A nanobody against a cupin domain

The chemical problem at this site is to cover greasy and polar surface together. The target, a cupin domain-containing protein from a Deltaproteobacteria bacterium, presents aromatic and aliphatic side chains on its strands, with carboxylates, serines and histidines close by. A binder has to bury the former without stranding the latter. All structures and binding outcomes here are computed, and none has been measured.

Target sequence: MIVRNLNDPEVIRTSYIAHGGALARMVMTSSFLQGMEFLAYAILPPGHEIEEHIDPVEEIYFVLKGRGIMRVEDDEREVRERDAIWIPAGSAHSLRNHTQEKMEILVIAAYPRRR

Starting nanobody: QVQLQESGGGLVQAGGSLRLSCAASGRTSSLNNMGWFRQAPGKEREFVTAIRLSDGSTNYADSVKGRFTISRDNAKNTAYLQMNSLKPEDTAVYYCAGNQYRGGLPFFVPYYWGQGTQVTVSS

This is the structural model for those sequences.
Amino acid sequence: MIVRNLNDPEVIRTSYIAHGGALARMVMTSSFLQGMEFLAYAILPPGHEIEEHIDPVEEIYFVLKGRGIMRVEDDEREVRERDAIWIPAGSAHSLRNHTQEKMEILVIAAYPRRR
Amino acid sequence: QVQLQESGGGLVQAGGSLRLSCAASGRTSSLNNMGWFRQAPGKEREFVTAIRLSDGSTNYADSVKGRFTISRDNAKNTAYLQMNSLKPEDTAVYYCAGNQYRGGLPFFVPYYWGQGTQVTVSS
Repeated sequence: MIVRNLNDPEVIRTSYIAHGGALARMVMTSSFLQGMEFLAYAILPPGHEIEEHIDPVEEIYFVLKGRGIMRVEDDEREVRERDAIWIPAGSAHSLRNHTQEKMEILVIAAYPRRR
Repeated sequence: QVQLQESGGGLVQAGGSLRLSCAASGRTSSLNNMGWFRQAPGKEREFVTAIRLSDGSTNYADSVKGRFTISRDNAKNTAYLQMNSLKPEDTAVYYCAGNQYRGGLPFFVPYYWGQGTQVTVSS
């Protein structure tokens, strides 16, 4: 069993600026995860953006706090606290914090299952 | 497990050059990408550059394009950062990072971190 807290020094030391605007921490990675690729925690300050990008993994964004404008391909909508957003692998996606308060999310990623 | 060890940090005058090395050890066959991040005093750790080990393709932060060059020697499991035309703003702890991520380089996901090496650029 491995347990990591967001405030543990080893997790805080993984902090970096992701995708032009989010402050991310890599909580768990495939350094030991067997099927999942990573679990990350990200803070998106007011007016900041996770810039549009494409990943080979599928993702779930889970909103812990705040609101934002989520885009996946041509589908755009506001997302809020306790929403879970599924992002298919290979889809272009972005998330903008259009509000005056910080946004916090969990990001869960895995490669698609074999067909 | 993968372990990363930086070397080559130090003090240099503005306009000077410095070369950093990052040696990978352990389960290095699982590494797909290596890269460099830096952390200036009072700032968050930021992306500098990365290289895909399989094909040598690279990505650079705008602030270092044209001045910094990343390369690799797969036989030695080592990545290098050549830093030219150094500025006081480049003063930071430089961290080597690595991952097993099969995605593209534009968005480097750091799985492994080195201990960091200090680079100080005097005016």

Residues are numbered sequentially along each chain, without an antibody numbering scheme. The nanobody meets the target through its CDR3 loop and the framework residues Phe37, Glu44, Arg45 and Trp113. Both chains have a Tyr111.

1. Leucine goes in place of Tyr112, a CDR3 residue that rests against the target's Ser31. The mutant is predicted to bind much more weakly than the starting design. No reliable pose emerges, so I can only infer that a branched aliphatic group is a poor substitute for the ring.

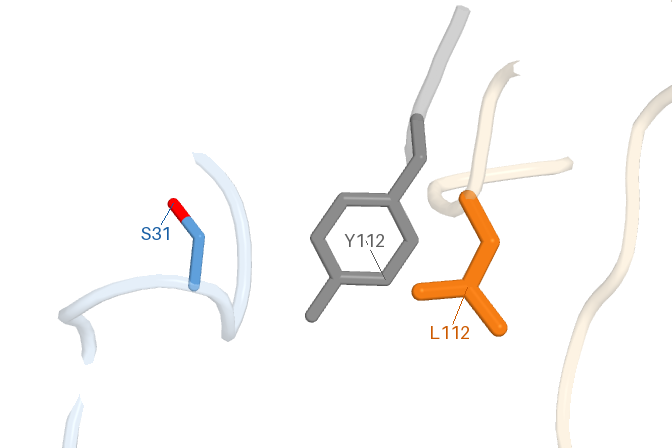
Leucine in place of binder Tyr112 near target Ser31, with the old side chain gray, the new one orange and target residues blue. The close-ups each come from a single predicted structure, whose polar contacts are dashed; the text goes by what most predictions agree on, which may be fewer bonds.

2. Serine goes in place of CDR3 Gln100, which hydrogen-bonds to the target's Ser30 and to the backbone of Ser31. The predicted effect is positive, and this mutant becomes the running best. Ser100 keeps only the bond to Ser30. A short side chain may fit more easily against this target loop, with less flexibility to lose on binding.

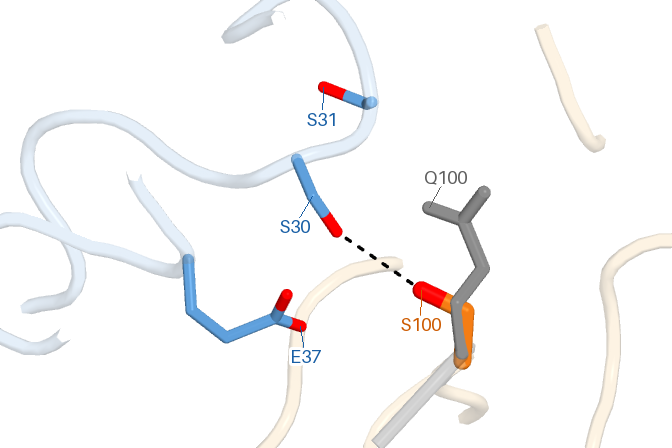
Serine in place of binder Gln100, with target Ser30, Ser31 and Glu37.

3. With Ser100 carried forward, arginine goes in place of CDR3 Phe108, which only grazes the target's Tyr16. Predicted binding is far weaker than for the running best, and the complex cannot be modelled with confidence. So slight a contact does not explain the loss; the ring may instead support the fold of CDR3.

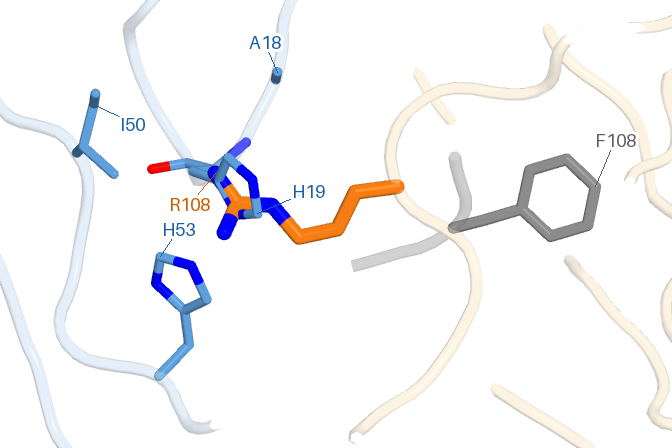
Arginine in place of binder Phe108, laid onto the earlier pose, with target Ala18, His19, Ile50 and His53.

4. Next is proline in place of the binder's Tyr111, a CDR3 residue that lies against the target's Met26, Thr29 and Glu37 and hydrogen-bonds to that glutamate. The predicted effect is strongly negative. There is no dependable pose, but proline lacks both ring reach and hydroxyl, and it also constrains the backbone.

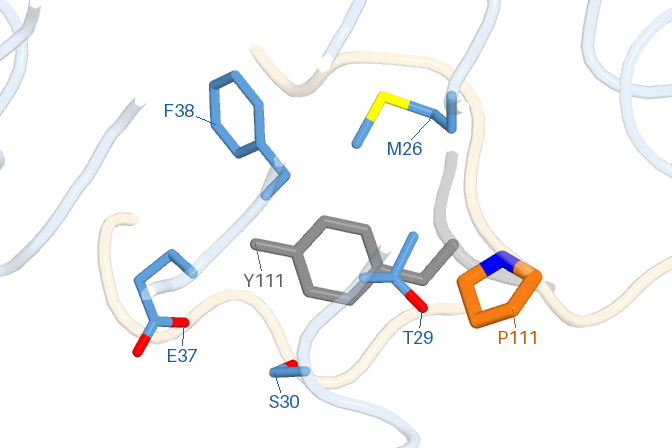
Proline in place of binder Tyr111, with target Met26, Thr29, Glu37 and Phe38.

5. Asparagine in place of the binder's Tyr111 puts a small amide where the ring meets the target's Met26, Thr29 and Glu37. This mutant is predicted to bind much more weakly, and its placement is uncertain. Asparagine can donate a hydrogen bond, but is probably too short to reach the carboxylate or cover the methionine.

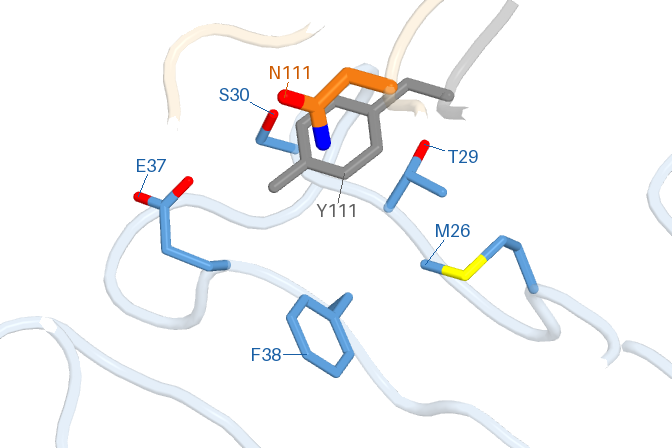
Asparagine in place of binder Tyr111, with target Met26, Thr29, Glu37 and Phe38.

6. Phenylalanine in place of the binder's Tyr111 removes just the hydroxyl from the residue bonded to the target's Glu37. The predicted effect is large and negative. The ring now sits against the target's Met26 and Phe38, giving up Thr29 and Glu37. Elsewhere, binder Tyr101 trades its packing on target Glu37 for Asp55, and binder Pro110 leaves target Met26. The hydroxyl appears to anchor the ring and help position its neighbours.

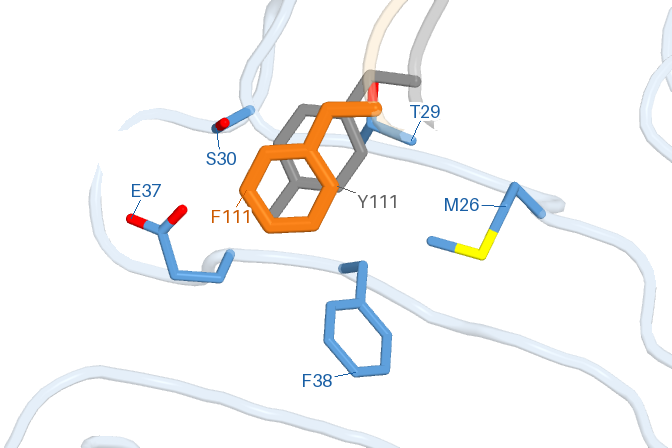
Phenylalanine in place of binder Tyr111, with target Met26, Thr29, Glu37 and Phe38.

7. Proline goes in place of CDR3 Arg102, which leans on the target's Tyr111, hydrogen-bonds to it through the backbone, and lies near the like charge of target Arg114. The mutant is predicted to bind far more weakly. Proline touches the target's Pro56 and Tyr111, but the hydrogen bond is gone. Binder Tyr101, Tyr111 and Trp113 also lose their packing on target Pro56, Glu37 and Thr14, respectively. A stiffened backbone without its amide hydrogen probably costs more than any relief of charge repulsion.

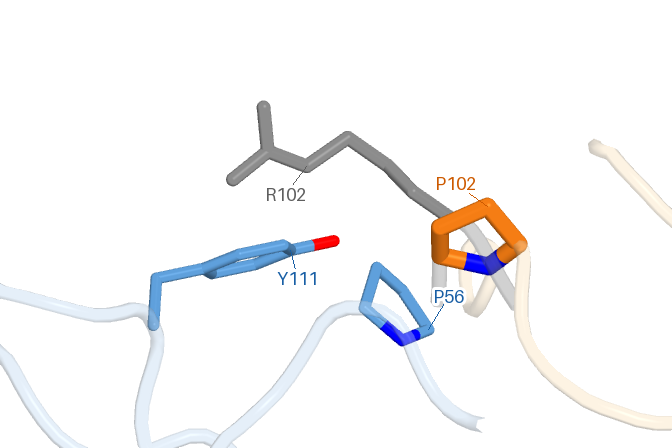
Proline in place of binder Arg102, with target Pro56 and Tyr111.

8. Leucine goes in place of CDR3 Phe107, whose ring lies against the target's His19 and His53. The predicted effect is strongly negative. Leucine finds no lasting contact with the target, and binder Pro110 comes off target Met26. Hydrophobicity alone seems insufficient; the histidines probably suit a broad, flat partner.

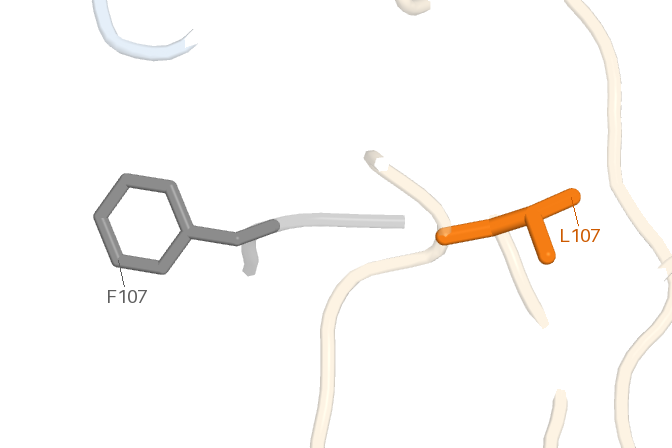
Leucine in place of binder Phe107, with the old binder laid onto the new pose.

9. Arginine in place of the binder's Tyr112 brings a charge to the contact with the target's Ser31. This mutant is predicted to bind much more weakly and yields no trustworthy pose. Taken with leucine, that suggests the tyrosine does more than its modest contact shows, perhaps bracing the base of CDR3.

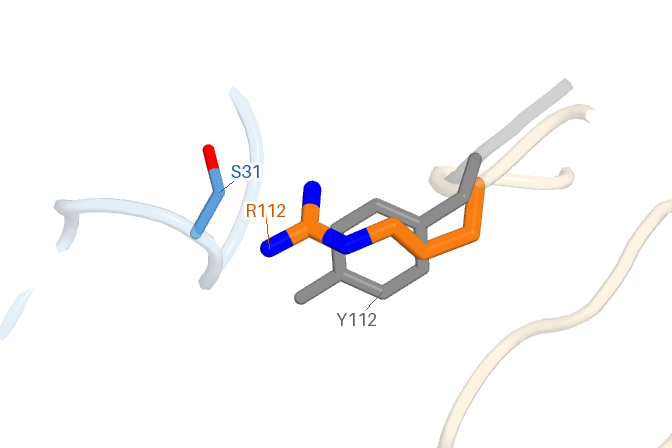
Arginine in place of binder Tyr112, with target Ser31.

10. Asparagine goes in place of the binder's Ser100, the hydrogen-bond partner of target Ser30. The predicted effect is negative. Asparagine bonds to both the side chain and backbone of Ser30, but binder Tyr111 loses its packing on target Met26. Both amides rank below serine here, so small size may matter more than extra hydrogen bonding.

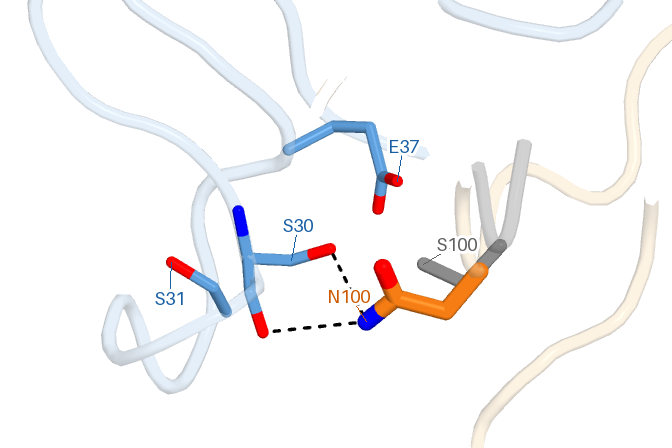
Asparagine in place of binder Ser100, with target Ser30, Ser31 and Glu37.

11. Arginine goes in place of CDR3 Tyr101, which spans the target's Glu37, Pro56 and Val57 and hydrogen-bonds to Asp55. The mutant is predicted to bind more weakly. Arginine forms a salt bridge with Asp55 but gives up the ring's packing, while binder Pro110 and Tyr111 lose packing on target Met26 and Glu37, respectively. The ion pair apparently cannot repay those losses.

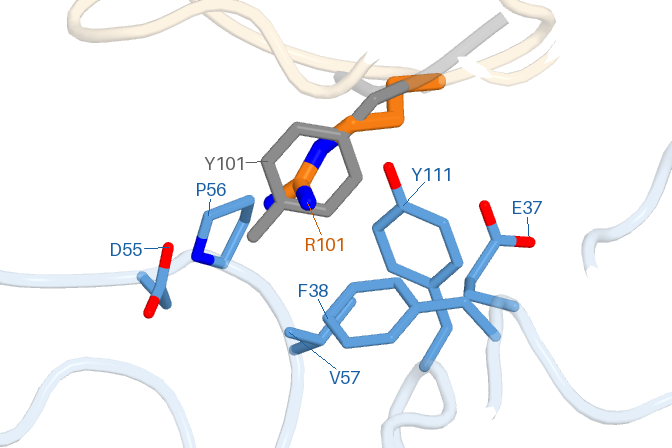
Arginine in place of binder Tyr101, with target Glu37, Asp55, Pro56 and Val57.

12. Aspartate in place of the binder's Tyr101 puts a carboxylate where the ring meets the target's Glu37, Asp55, Pro56 and Val57. Predicted binding is far weaker, with no credible pose. The likely trouble is lost packing, compounded by repulsion from the target's acidic groups.

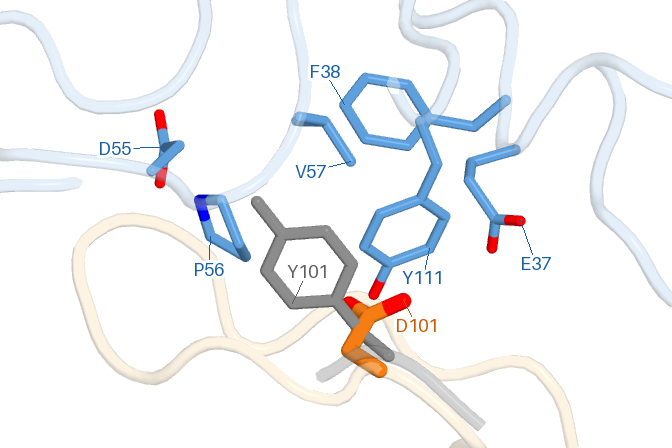
Aspartate in place of binder Tyr101, with target Glu37, Asp55, Pro56 and Val57.

13. Lysine in place of the binder's Tyr101 offers an amine instead of the hydroxyl bonded to the target's Asp55. The predicted effect is strongly negative, and the binding geometry is unresolved. Complementary charge again seems inadequate. Lysine may fare worse than arginine because it lacks a flat group with which to partly mimic the ring.

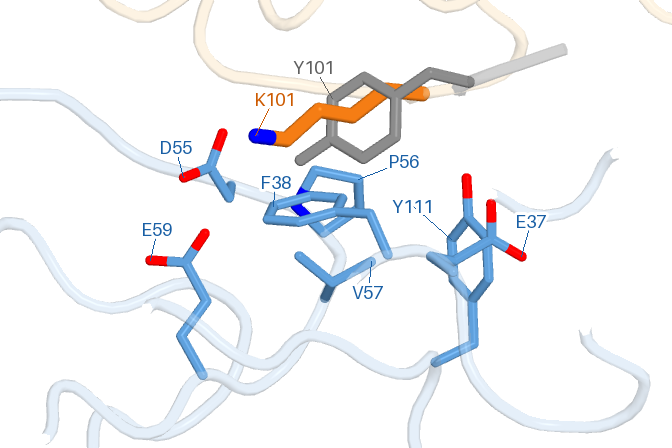
Lysine in place of binder Tyr101, with target Glu37, Asp55, Pro56, Val57 and Glu59.

14. Glycine in place of the binder's Tyr101 removes the side chain that touches the target's Glu37, Asp55, Pro56 and Val57. The mutant is predicted to bind much more weakly, without settling into a convincing pose. Presumably both the packing and the hydrogen bond are missed, and the loop may loosen as well.

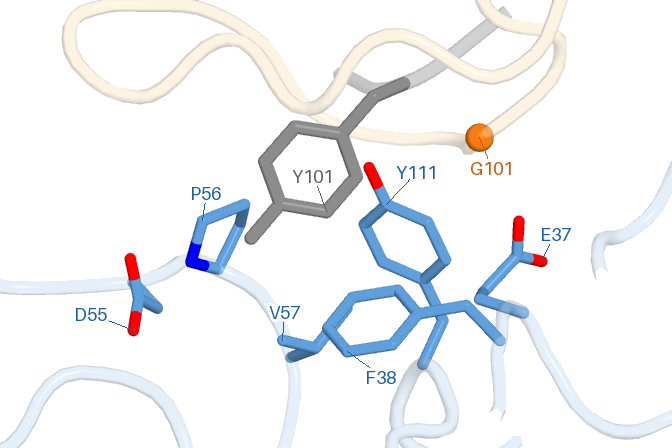
Glycine in place of binder Tyr101, with target Glu37, Asp55, Pro56 and Val57.

15. Glutamine goes in place of CDR3 Pro110, which nestles against the target's Tyr16 and Met26. The predicted effect is large and negative, and no firm pose is found. Proline probably supplies a compact nonpolar surface while fixing the loop's course, and a flexible amide would do neither.

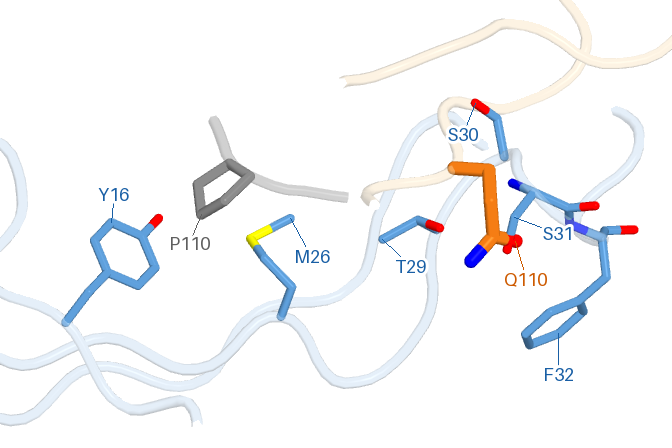
Glutamine in place of binder Pro110, laid onto the earlier pose, with target Tyr16, Met26, Thr29 and Phe32.

16. Arginine in place of the binder's Tyr111 puts a cation where the tyrosine packs on the target's Met26 and Thr29 and bonds to Glu37. This mutant is predicted to bind far more weakly, with no reliable placement. A salt bridge is conceivable, but every substitution here suggests that the site needs ring and hydroxyl together.

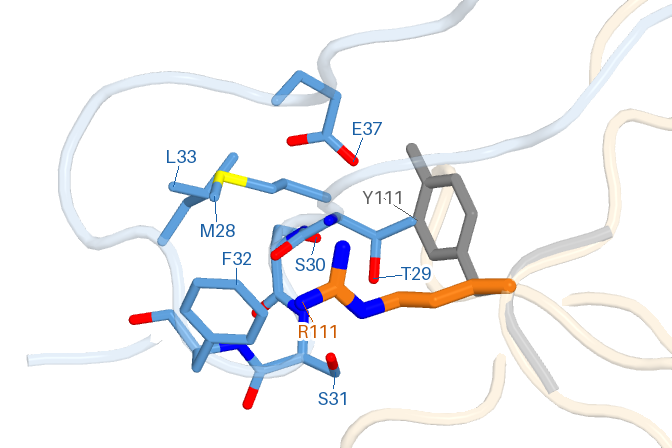
Arginine in place of binder Tyr111, laid onto the earlier pose, with target Thr29, Phe32, Leu33 and Glu37.

17. Methionine goes in place of CDR3 Val109, which touches the target's Met26 in the running best. The mutant is predicted to bind much more tightly and becomes the running best. Met109 packs against both Met26 and Phe38 of the target. Valine also reaches Phe38 in the starting design, so the gain probably comes from a longer, pliable side chain filling this hydrophobic patch more completely.

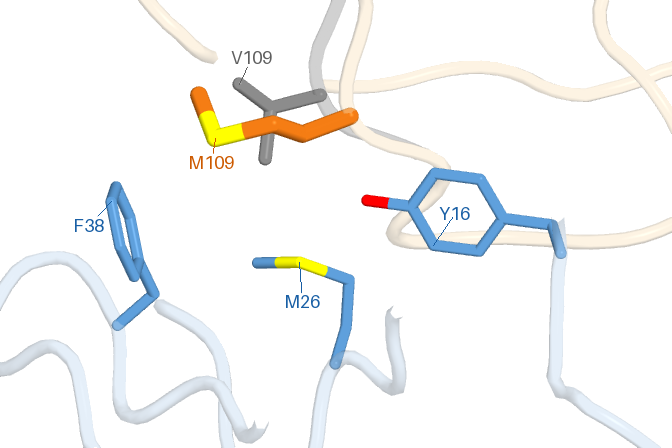
Methionine in place of binder Val109, with target Tyr16, Met26 and Phe38.

The best design overall carries serine in place of Gln100 and methionine in place of Val109. Its interface is modelled with confidence, and it is predicted to bind much more tightly than the starting nanobody.

Final nanobody: QVQLQESGGGLVQAGGSLRLSCAASGRTSSLNNMGWFRQAPGKEREFVTAIRLSDGSTNYADSVKGRFTISRDNAKNTAYLQMNSLKPEDTAVYYCAGNSYRGGLPFFMPYYWGQGTQVTVSS

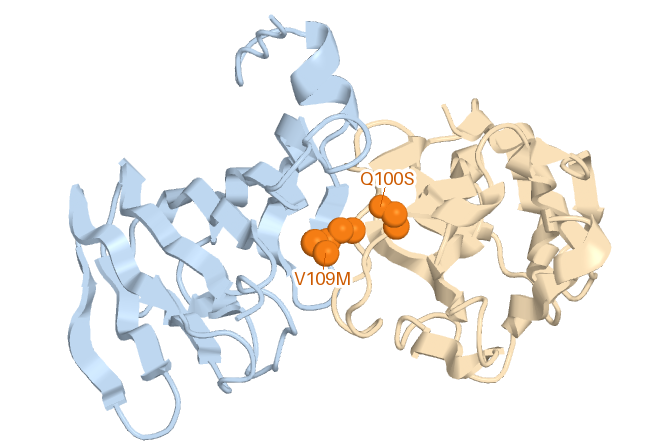
The final complex, with the target pale blue, the binder pale orange and the changed side chains as orange spheres.

For this target, the predictions favor an aromatic-rich CDR3. The binder's Tyr101 and Tyr111 combine ring packing with hydrogen bonds to the target's Asp55 and Glu37, and its Phe107 covers the target's His19 and His53. Binder position 109 prefers a long nonpolar side chain against target Met26 and Phe38, with Pro110 retained beside it. Position 100 prefers a small hydroxyl facing target Ser30, and position 102 a backbone free to hydrogen-bond. The binder's Phe108 and Tyr112 are worth keeping despite their light contacts. Its framework contacts with target Thr14, Tyr16, Ile17 and Leu23 persist, though their importance is untested. The changes to avoid are trading rings for charges or smaller groups, removing the hydroxyl of binder Tyr111, and moving proline into or out of the loop.